# Shaping a nanobody against a bacterial carbonic anhydrase 2

A lone tryptophan stands out in this site on bacterial carbonic anhydrase 2, on a helical surface beside a C-terminal loop rich in valine and glycine. All structures and outcomes here are model predictions, untested by experiment.

Target sequence: MRFLPELFARNREWAAARIAADPRYFARLCEIQRPDHLWIGCSDSRVPANQIVGLAPGELFVHRNVANVFDPADLNAAAVLEYAVEALGVRHVIVCGHYRCVGTKAALERSAAGTVGRWLRPVEDLATENAPALAQLPTPDLRWARLCELNVVAQVGNVASSPTVQEAWKRGRPLAVHGWIYDLSDGLLRDLGVTVGNVGPA

Starting nanobody: QVQLQESGGGLVEAGGSLRLSCLGSGLSGSIQNMGWFRQAPGKEREFVASININVDLTNYADSVKGRFTISRDNAKNTVYLQMSSLKPEDTAVYYCAGLDSDFERVWGQGTQVTVSS

Backbone model:
């Protein structure tokens, strides 16, 4: 007896529906992968990257972690970025956070421990650095929302400053790093207005 | 449609200072990546400096490092180039530049800077 037989049944139904709508759907996916975008988002189960932007498999290269952090010293995130930029030739790297991010709240409250706590340390530091501005907001929910935004901005800066992106710009590659935030309450993306590109030689 | 307008050029003695300004306007209003280029007579347009103030990224050409400073006032949608210790070699038309969503540079009209010896 297989564990989780209902998920295998759902998978078979999903594949059959795709084939019924388009008999060549999976054959095209086997040919090559040519996304123009890398998504760096949160692992939160409510924030599925492809579904939010209406992109099919093969159209979006995806990395997800707790609180959408990009640490250049993290081999996992660095390898994803390098492959996207150098091998796949993406022109857009999207750091997409979301409001009501539990990881961001845990960092704000300093309530995470263990490996999650160590992972969130940069977000905790960001909250400390911005404590006077956060304190001027009248409610904990507003402070939480602002830290979600500040975290996206900080991670855009980390991606833009990375060796991978700096080398791509030095070589004249068209590449931009965007900061977006997703609102669970209405399903909409919001552009934080922090897109970084290369106006001239780095 | 994004439009860039430079001001602040003029005639200055060697060793002097000038501050150039670039006012951005347009429908999106979201050119976050701004810079300065210059073009001397008979030469190609060359990079001077660039800024994205929201993520603290500034870059300078080697020929101007330590003498020029780029900055931005987001409230005024204005980018500045503070030029100090000016040399006759800095004489050029200075162009403000932005980056559009198609990775194309958007240019201002240019402002003349003339450094006399």
């Amino acid at each position: 007896m297989r564990f989780l037989p209902e998920l295998f049944a759902r998978n078979r139904e999903w594949a059959a529906a795709r084939i019924a709508a388009d008999p060549r759907y999976f054959a095209r996916l086997c040919e090559i992968q040519r996304p123009d975008h890398l998504w760096i988002g949160c692992s939160d189960s409510r924030v599925p990257a492809n579904q939010i932007v209406g992109l099919a498999p093969g159209e979006l290269f995806v990395h997800r972690n707790v609180a959408n952090v990009f640490d250049p010293a993290d081999l996992n995130a660095a390898a994803v970025l390098e492959y996207a930029v150098e091998a796949l030739g993406v022109r857009h790297v999207i750091v997409c956070g979301h409001y009501r991010c539990v990881g961001t709240k845990a960092a704000l409250e300093r309530s995470a421990a263990g490996t999650v706590g160590r992972w969130l340390r940069p977000v905790e530091d960001l909250a400390t650095e911005n404590a006077p501005a956060l304190a001027q907001l009248p409610t904990p929910d507003l402070r939480w929302a602002r830290l979600c935004e500040l975290n996206v901005v900080a991670q855009v800066g980390n991606v833009a400053s990375s060796p991978t992106v700096q080398e791509a710009w030095k070589r004249g590659r068209p590449l931009a790093v965007h900061g977006w935030i997703y609102d669970l309450s209405d399903g909409l993306l919001r552009d934080l207005g922090v897109t970084v590109g290369n106006v001239g030689p780095a | 449609q994004v439009q860039l307008q430079e001001s602040g050029g003029g005639l200055v003695e060697a060793g002097g200072s000038l501050r150039l300004s670039c006012l951005g306007s347009g429908l999106s209003g979201s050119i976050q990546n701004m810079g300065w280029f210059r073009q001397a007579p008979g030469k190609e347009r060359e990079f001077v400096a660039s800024i994205n103030i929201n993520v603290d990224l500034t870059n300078y050409a080697d020929s101007v490092k330590g003498r020029f400073t780029i900055s931005r006032d987001n409230a005024k949608n204005t980018v500045y180039l503070q030029m100090s210790s000016l040399k006759p070699e800095d004489t050029a038309v200075y162009y403000c530049a932005g980056l559009d969503s198609d990775f194309e540079r958007v240019w201002g009209q240019g402002t003349q800077v003339t450094v006399s010896s």

Numbering runs sequentially along each chain, without an antibody scheme. Every mutation is in the binder and is made on the running best, initially the starting nanobody.

## 1. N59T/L99Y

Does N59T/L99Y sacrifice binding strength? Yes, predicted strength falls. Binder Asn59 in CDR2 has no steady contact, while Leu99 in CDR3 rests on target Gly197 and Asn198. The mutant has no reliable pose, so neither mutation can be singled out.

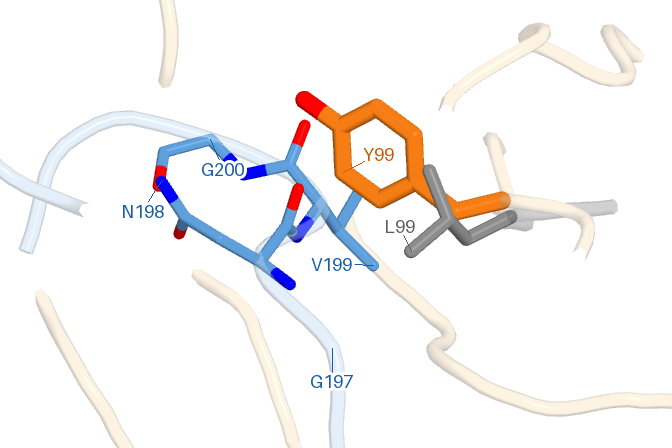
L99Y overlaid on the earlier pose near Gly197 and Asn198, with the old side chain gray, the new one orange and target residues blue. Here and below, any dashes link polar atoms that lie close in one sampled model; a bond that most other predictions lack is treated as absent in the text.

## 2. N52H/V55W

Does the N52H/V55W mutant bind more tightly than the running best? No, less tightly, by prediction. In CDR2, Asn52 hydrogen-bonds to the target's Thr195 backbone, and Val55 touches target Gly157 and Val196. The mutant cannot be placed confidently, perhaps because rings crowd this spot.

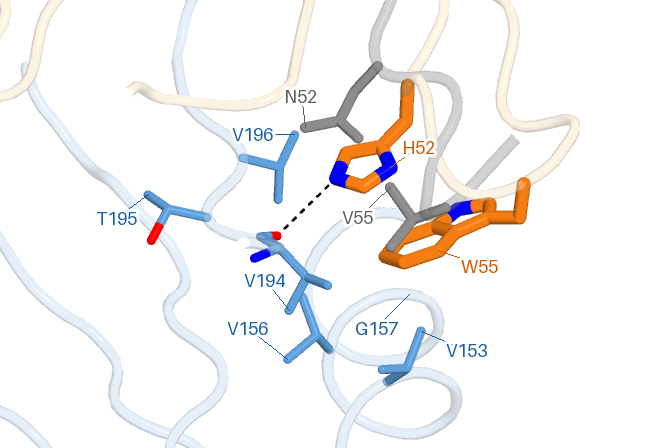
N52H/V55W near target Gly157, Thr195 and Val196.

## 3. M34Y/V55I

Is M34Y/V55I worth making? Probably, yes: a gain in binding is predicted. Ile55 keeps target Val196 and trades Gly157 for Val153, plausibly a better hydrophobic match. CDR1 position 34 only grazes target Val199 before and after. Neither mutation is isolated, and both carry forward.

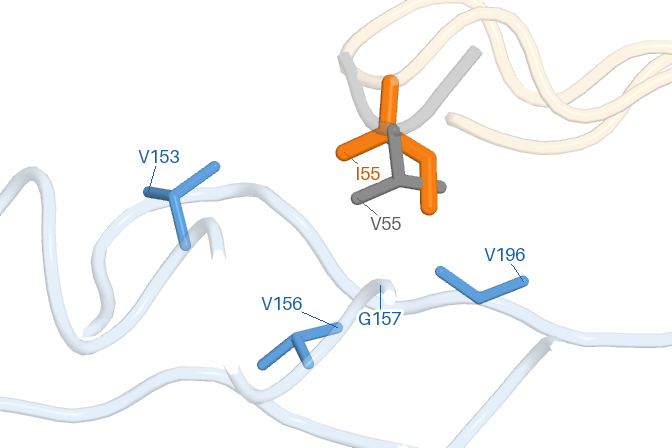
V55I beside target Val153, Gly157 and Val196.

## 4. Y34L/S50A

Following Y34L/S50A, how does the binder compare with the running best? It is predicted to bind far worse, with no dependable pose. Tyr34 and CDR2's Ser50 scarcely reach target Val199, so their contacts do not explain the loss.

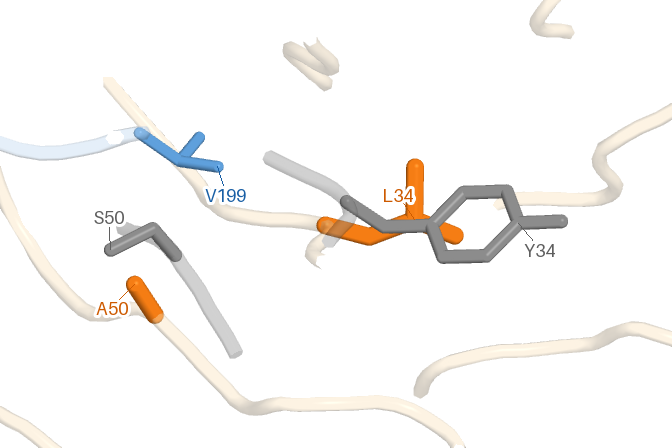
Y34L/S50A near target Val199.

## 5. N33Y/F103L

Relative to the running best, is N33Y/F103L a tighter or a looser binder? Much looser, in the model. Asn33 in CDR1 hydrogen-bonds to the backbone of target Thr195 and Gly197, while Phe103 in CDR3 covers a patch including target His92 and Ala176. No clear pose survives, possibly because tyrosine cannot reproduce the amide's bonds.

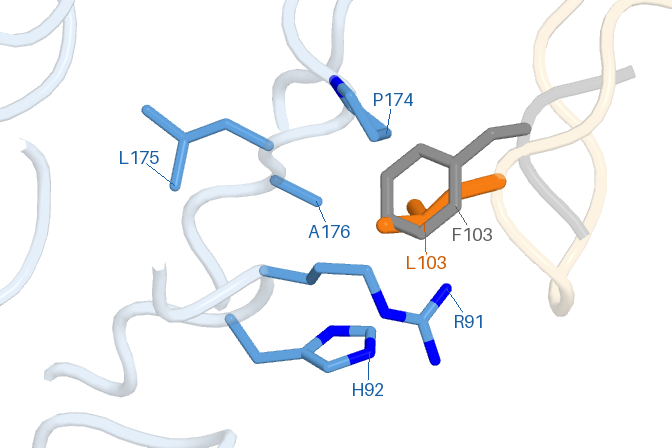
F103L near target His92, Pro174 and Ala176.

## 6. N54Q/F103Y

Does N54Q/F103Y cost binding strength? Yes, a loss is predicted. Lengthening CDR2's Asn54 breaks its hydrogen bond to the target's Gly193 backbone. Tyr103 keeps target Ala176 but leaves the rest of its patch for His178 and Thr195. New contacts elsewhere, including a bond from binder Gln32 to Gly193, apparently do not compensate.

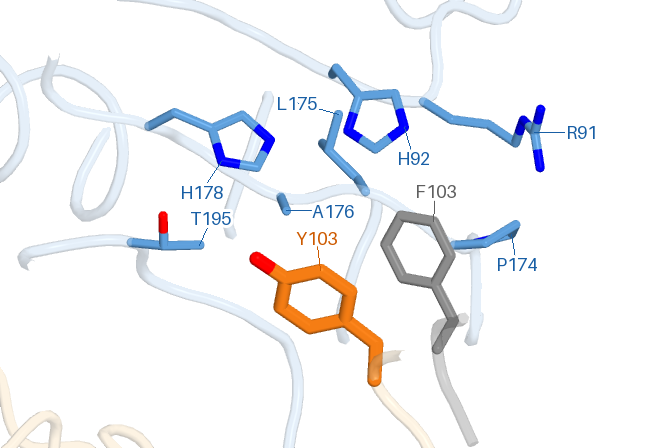
F103Y among target His92, Ala176, His178 and Thr195.

## 7. G35W/L57H

Does G35W/L57H grip the target more tightly than the running best? No, its predicted grip is far weaker, and its pose is uncertain. Gly35 in CDR1 just brushes target Val199, and Leu57 in CDR2 leans on target Val196. Tryptophan may lack room, or histidine may be too polar.

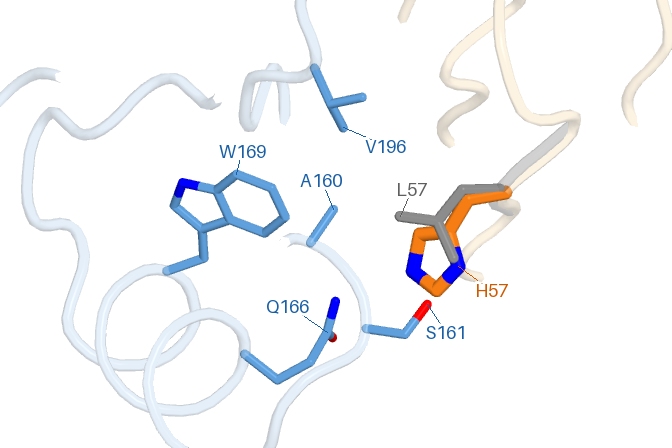
L57H overlaid on the earlier pose near target Trp169 and Val196.

## 8. L57F

Would L57F be worth it? Probably: predicted binding improves. Phe57 retains leucine's contact with target Val196 and extends to Ala160, Ser161 and Trp169, while binder Ser50 settles against Val199. The broad nonpolar ring seems to bridge the target's helices and loop. This mutant becomes the running best.

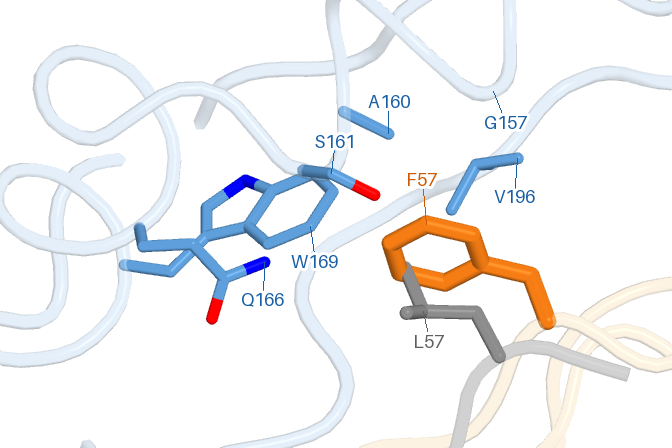
L57F beside target Ala160, Ser161, Trp169 and Val196.

## 9. F103L

After F103L alone, how does binding compare with the running best? It is predicted to be worse. Leu103 still meets target His92, Pro174, Leu175 and Ala176 but loses Arg91, suggesting that the smaller side chain covers this patch less well.

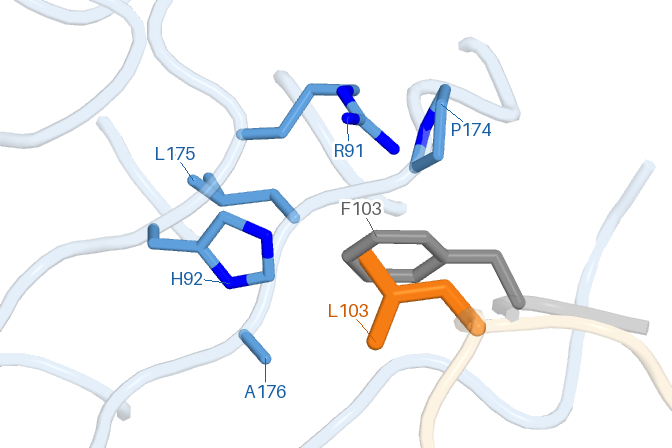
F103L beside target Arg91, His92 and Ala176.

## 10. L99Y

Is the single mutant L99Y tighter or looser than the running best? Far looser, by computation. Leu99 lies against target Gly197 and Asn198, whereas tyrosine leaves no trustworthy pose. A rigid ring probably fits poorly so close to the loop, which may also explain the first mutant.

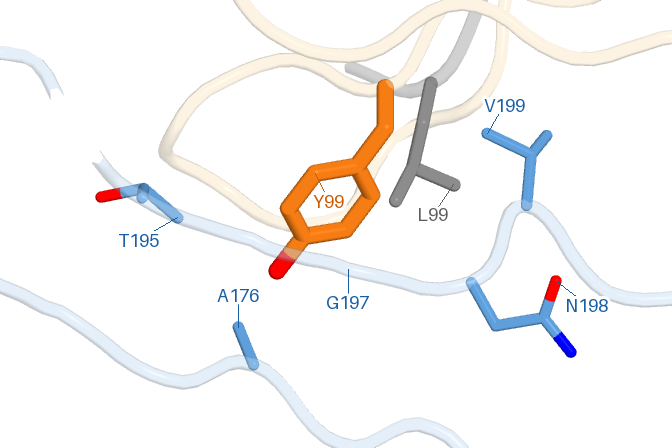
L99Y near target Gly197, Asn198 and Val199.

## 11. N52Q/R105K

Does N52Q/R105K give up binding strength? No, predicted strength improves. The longer Gln52 keeps the hydrogen bond to the target's Thr195 backbone, adds one to Gly193, and lies along Val194 to Val196. In CDR3, Lys105 preserves arginine's bond to the target's Val199 backbone and also nestles against that residue.

Elsewhere, binder Leu99 gains Val199, Ile55 loses Val196, and Phe103 trades Arg91 and Pro174 for Thr195. Fuller contact with the loop may explain the gain, though neither mutation is isolated. Both carry forward.

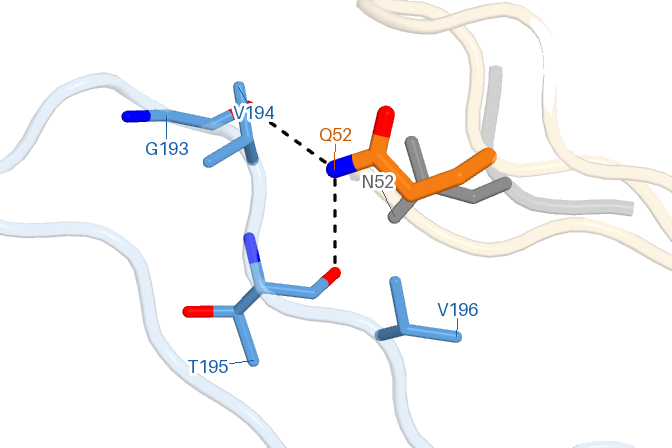
N52Q along target Gly193 to Val196.

## 12. G35M/N54S

Does G35M/N54S bind more tightly than the running best? No, much less tightly, the model predicts. Ser54 keeps the bond to target Gly193. Met35 now presses on target Val199, but binder Phe37 and Leu99 lose that residue, and Lys105 loses its hydrogen bond there. Methionine may be displacing its neighbors.

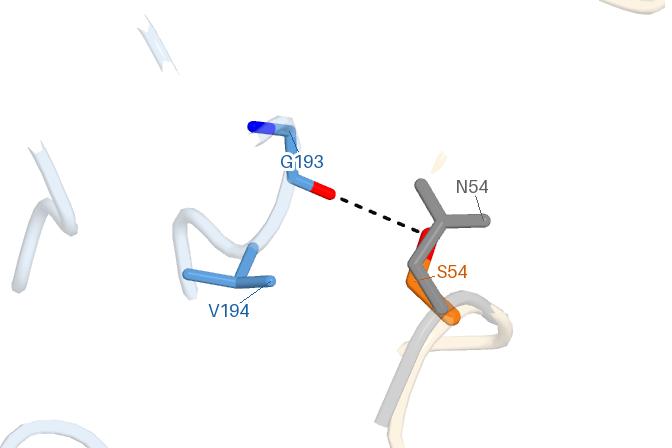
N54S beside target Gly193 and Val194.

## 13. N33S/G35S

Is N33S/G35S worth trying? Probably not; predicted binding drops sharply and the pose becomes unreliable. Serine may be too short to replace Asn33's bonds to target Thr195 and Gly197, or even a small side chain may be unwelcome at position 35, near Val199.

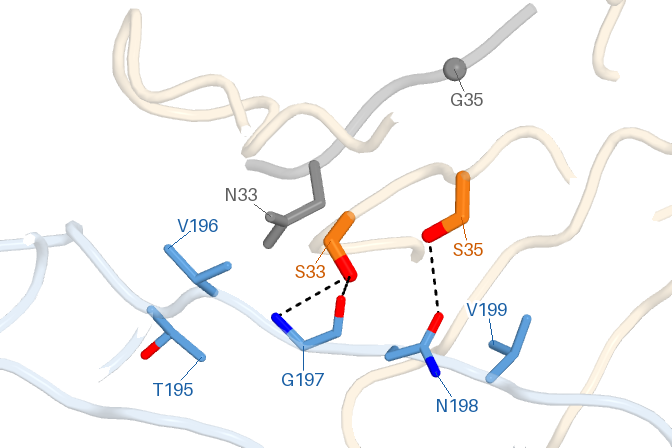
N33S/G35S near target Thr195, Gly197 and Val199.

## 14. L99I

Following L99I, how does the binder measure up to the running best? It is expected to bind worse. Ile99 touches the same target residues, Gly197 to Val199, but binder Phe103 loses Thr195. Branching nearer the backbone may nudge CDR3 out of place.

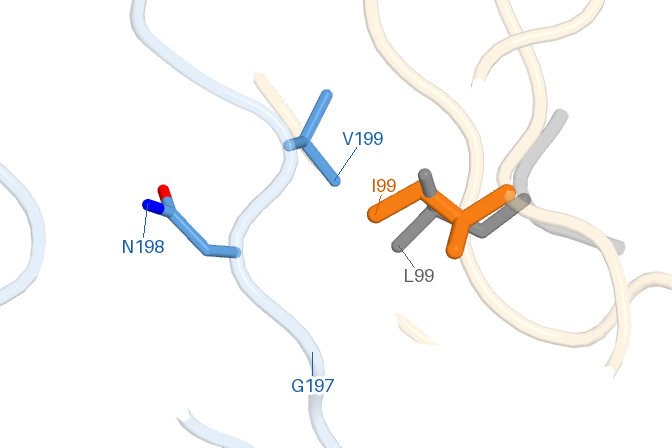
L99I against target Gly197, Asn198 and Val199.

## 15. Q52E/L99M

Against the running best, is Q52E/L99M tighter or looser? Much looser, by prediction, with no convincing pose. Glutamate cannot donate hydrogen bonds as Gln52 presumably does to the backbone of target Gly193 and Thr195. Methionine also replaces leucine against Gly197 to Val199, so either could be responsible.

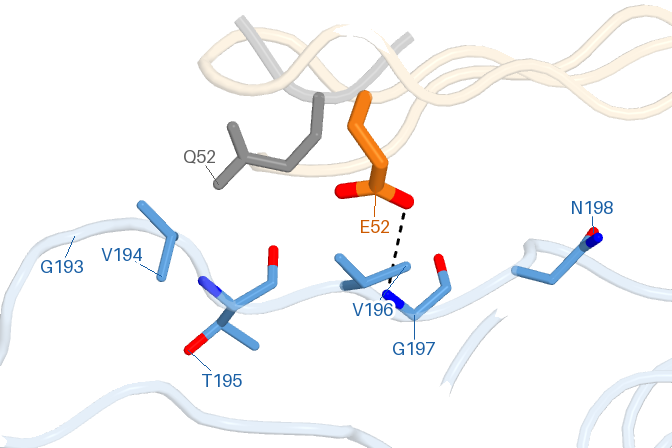
Q52E near target Gly193 to Val196.

## 16. Y34M/Q52F

Does Y34M/Q52F sacrifice binding strength? Yes, heavily in the model, which cannot settle on a pose. Tyr34 hardly touches target Val199, so the likelier cause is Phe52, whose ring cannot hydrogen-bond to target Gly193 or Thr195. The pairing leaves that unproven.

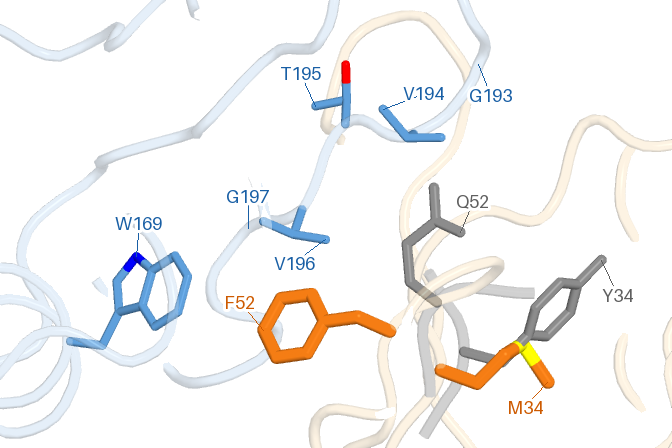
Y34M/Q52F, with target Trp169 and Gly193 to Gly197.

## 17. F57M

Does F57M hold the target more tightly than the running best? No, its predicted hold is far weaker. Phe57 spans target Gly157, Ala160, Ser161, Trp169 and Val196, while methionine yields no credible pose. Hydrophobicity alone seems insufficient without the flat, rigid ring.

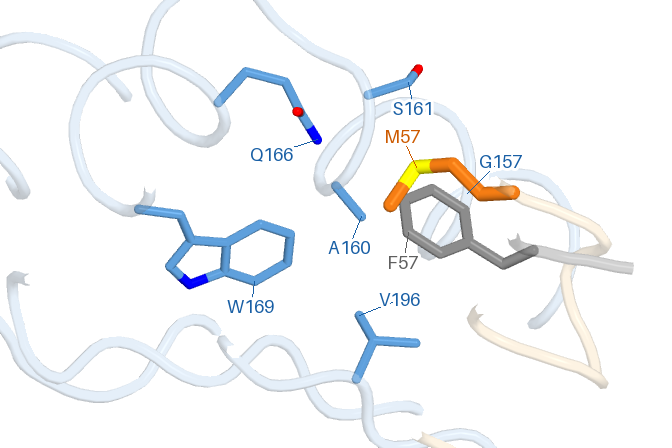
F57M near target Ala160, Ser161, Trp169 and Val196.

## What does this target want from a binder?

The best design overall is mutant 11, carrying M34Y/N52Q/V55I/L57F/R105K. It has a confidently modelled interface and is predicted to bind far better than the start.

Final nanobody: QVQLQESGGGLVEAGGSLRLSCLGSGLSGSIQNYGWFRQAPGKEREFVASIQINIDFTNYADSVKGRFTISRDNAKNTVYLQMSSLKPEDTAVYYCAGLDSDFEKVWGQGTQVTVSS

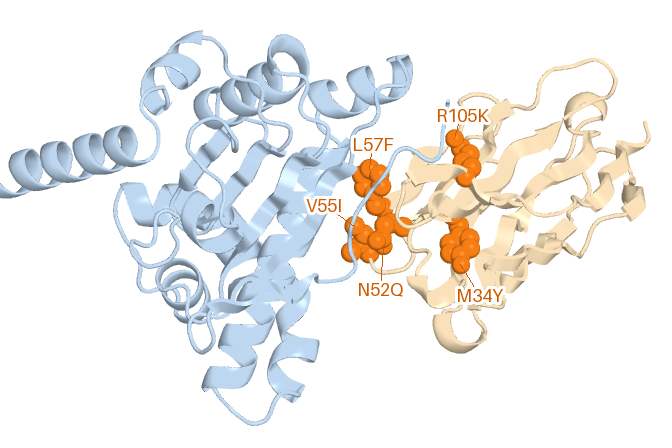
The final complex, with the target pale blue, the binder pale orange and side chains that differ from the start as orange spheres.

The predictions favor hydrogen bonds to the target's loop backbone from Gly193 to Val199. These come from binder Gln32, Asn33, Gln52, Asn54 and Lys105, mostly amides of suitable reach.

Around them, the predictions favor closely fitted nonpolar side chains: Phe57 against target Trp169 and Val196, Leu99 along Gly197 to Val199, and Phe103 on Ala176 and Thr195. Single mutants support each of these choices. Binder Ile55 meets target Val153 and Val194, while framework Phe37 and Phe47 cover Val199 to Pro201.

The predictions argue against tyrosine or isoleucine at binder position 99, methionine at 57 and leucine at 103. More tentatively, since the evidence comes from paired mutations, they favor keeping Asn33, Asn54 and Gly35, and avoiding rings or negative charge at position 52.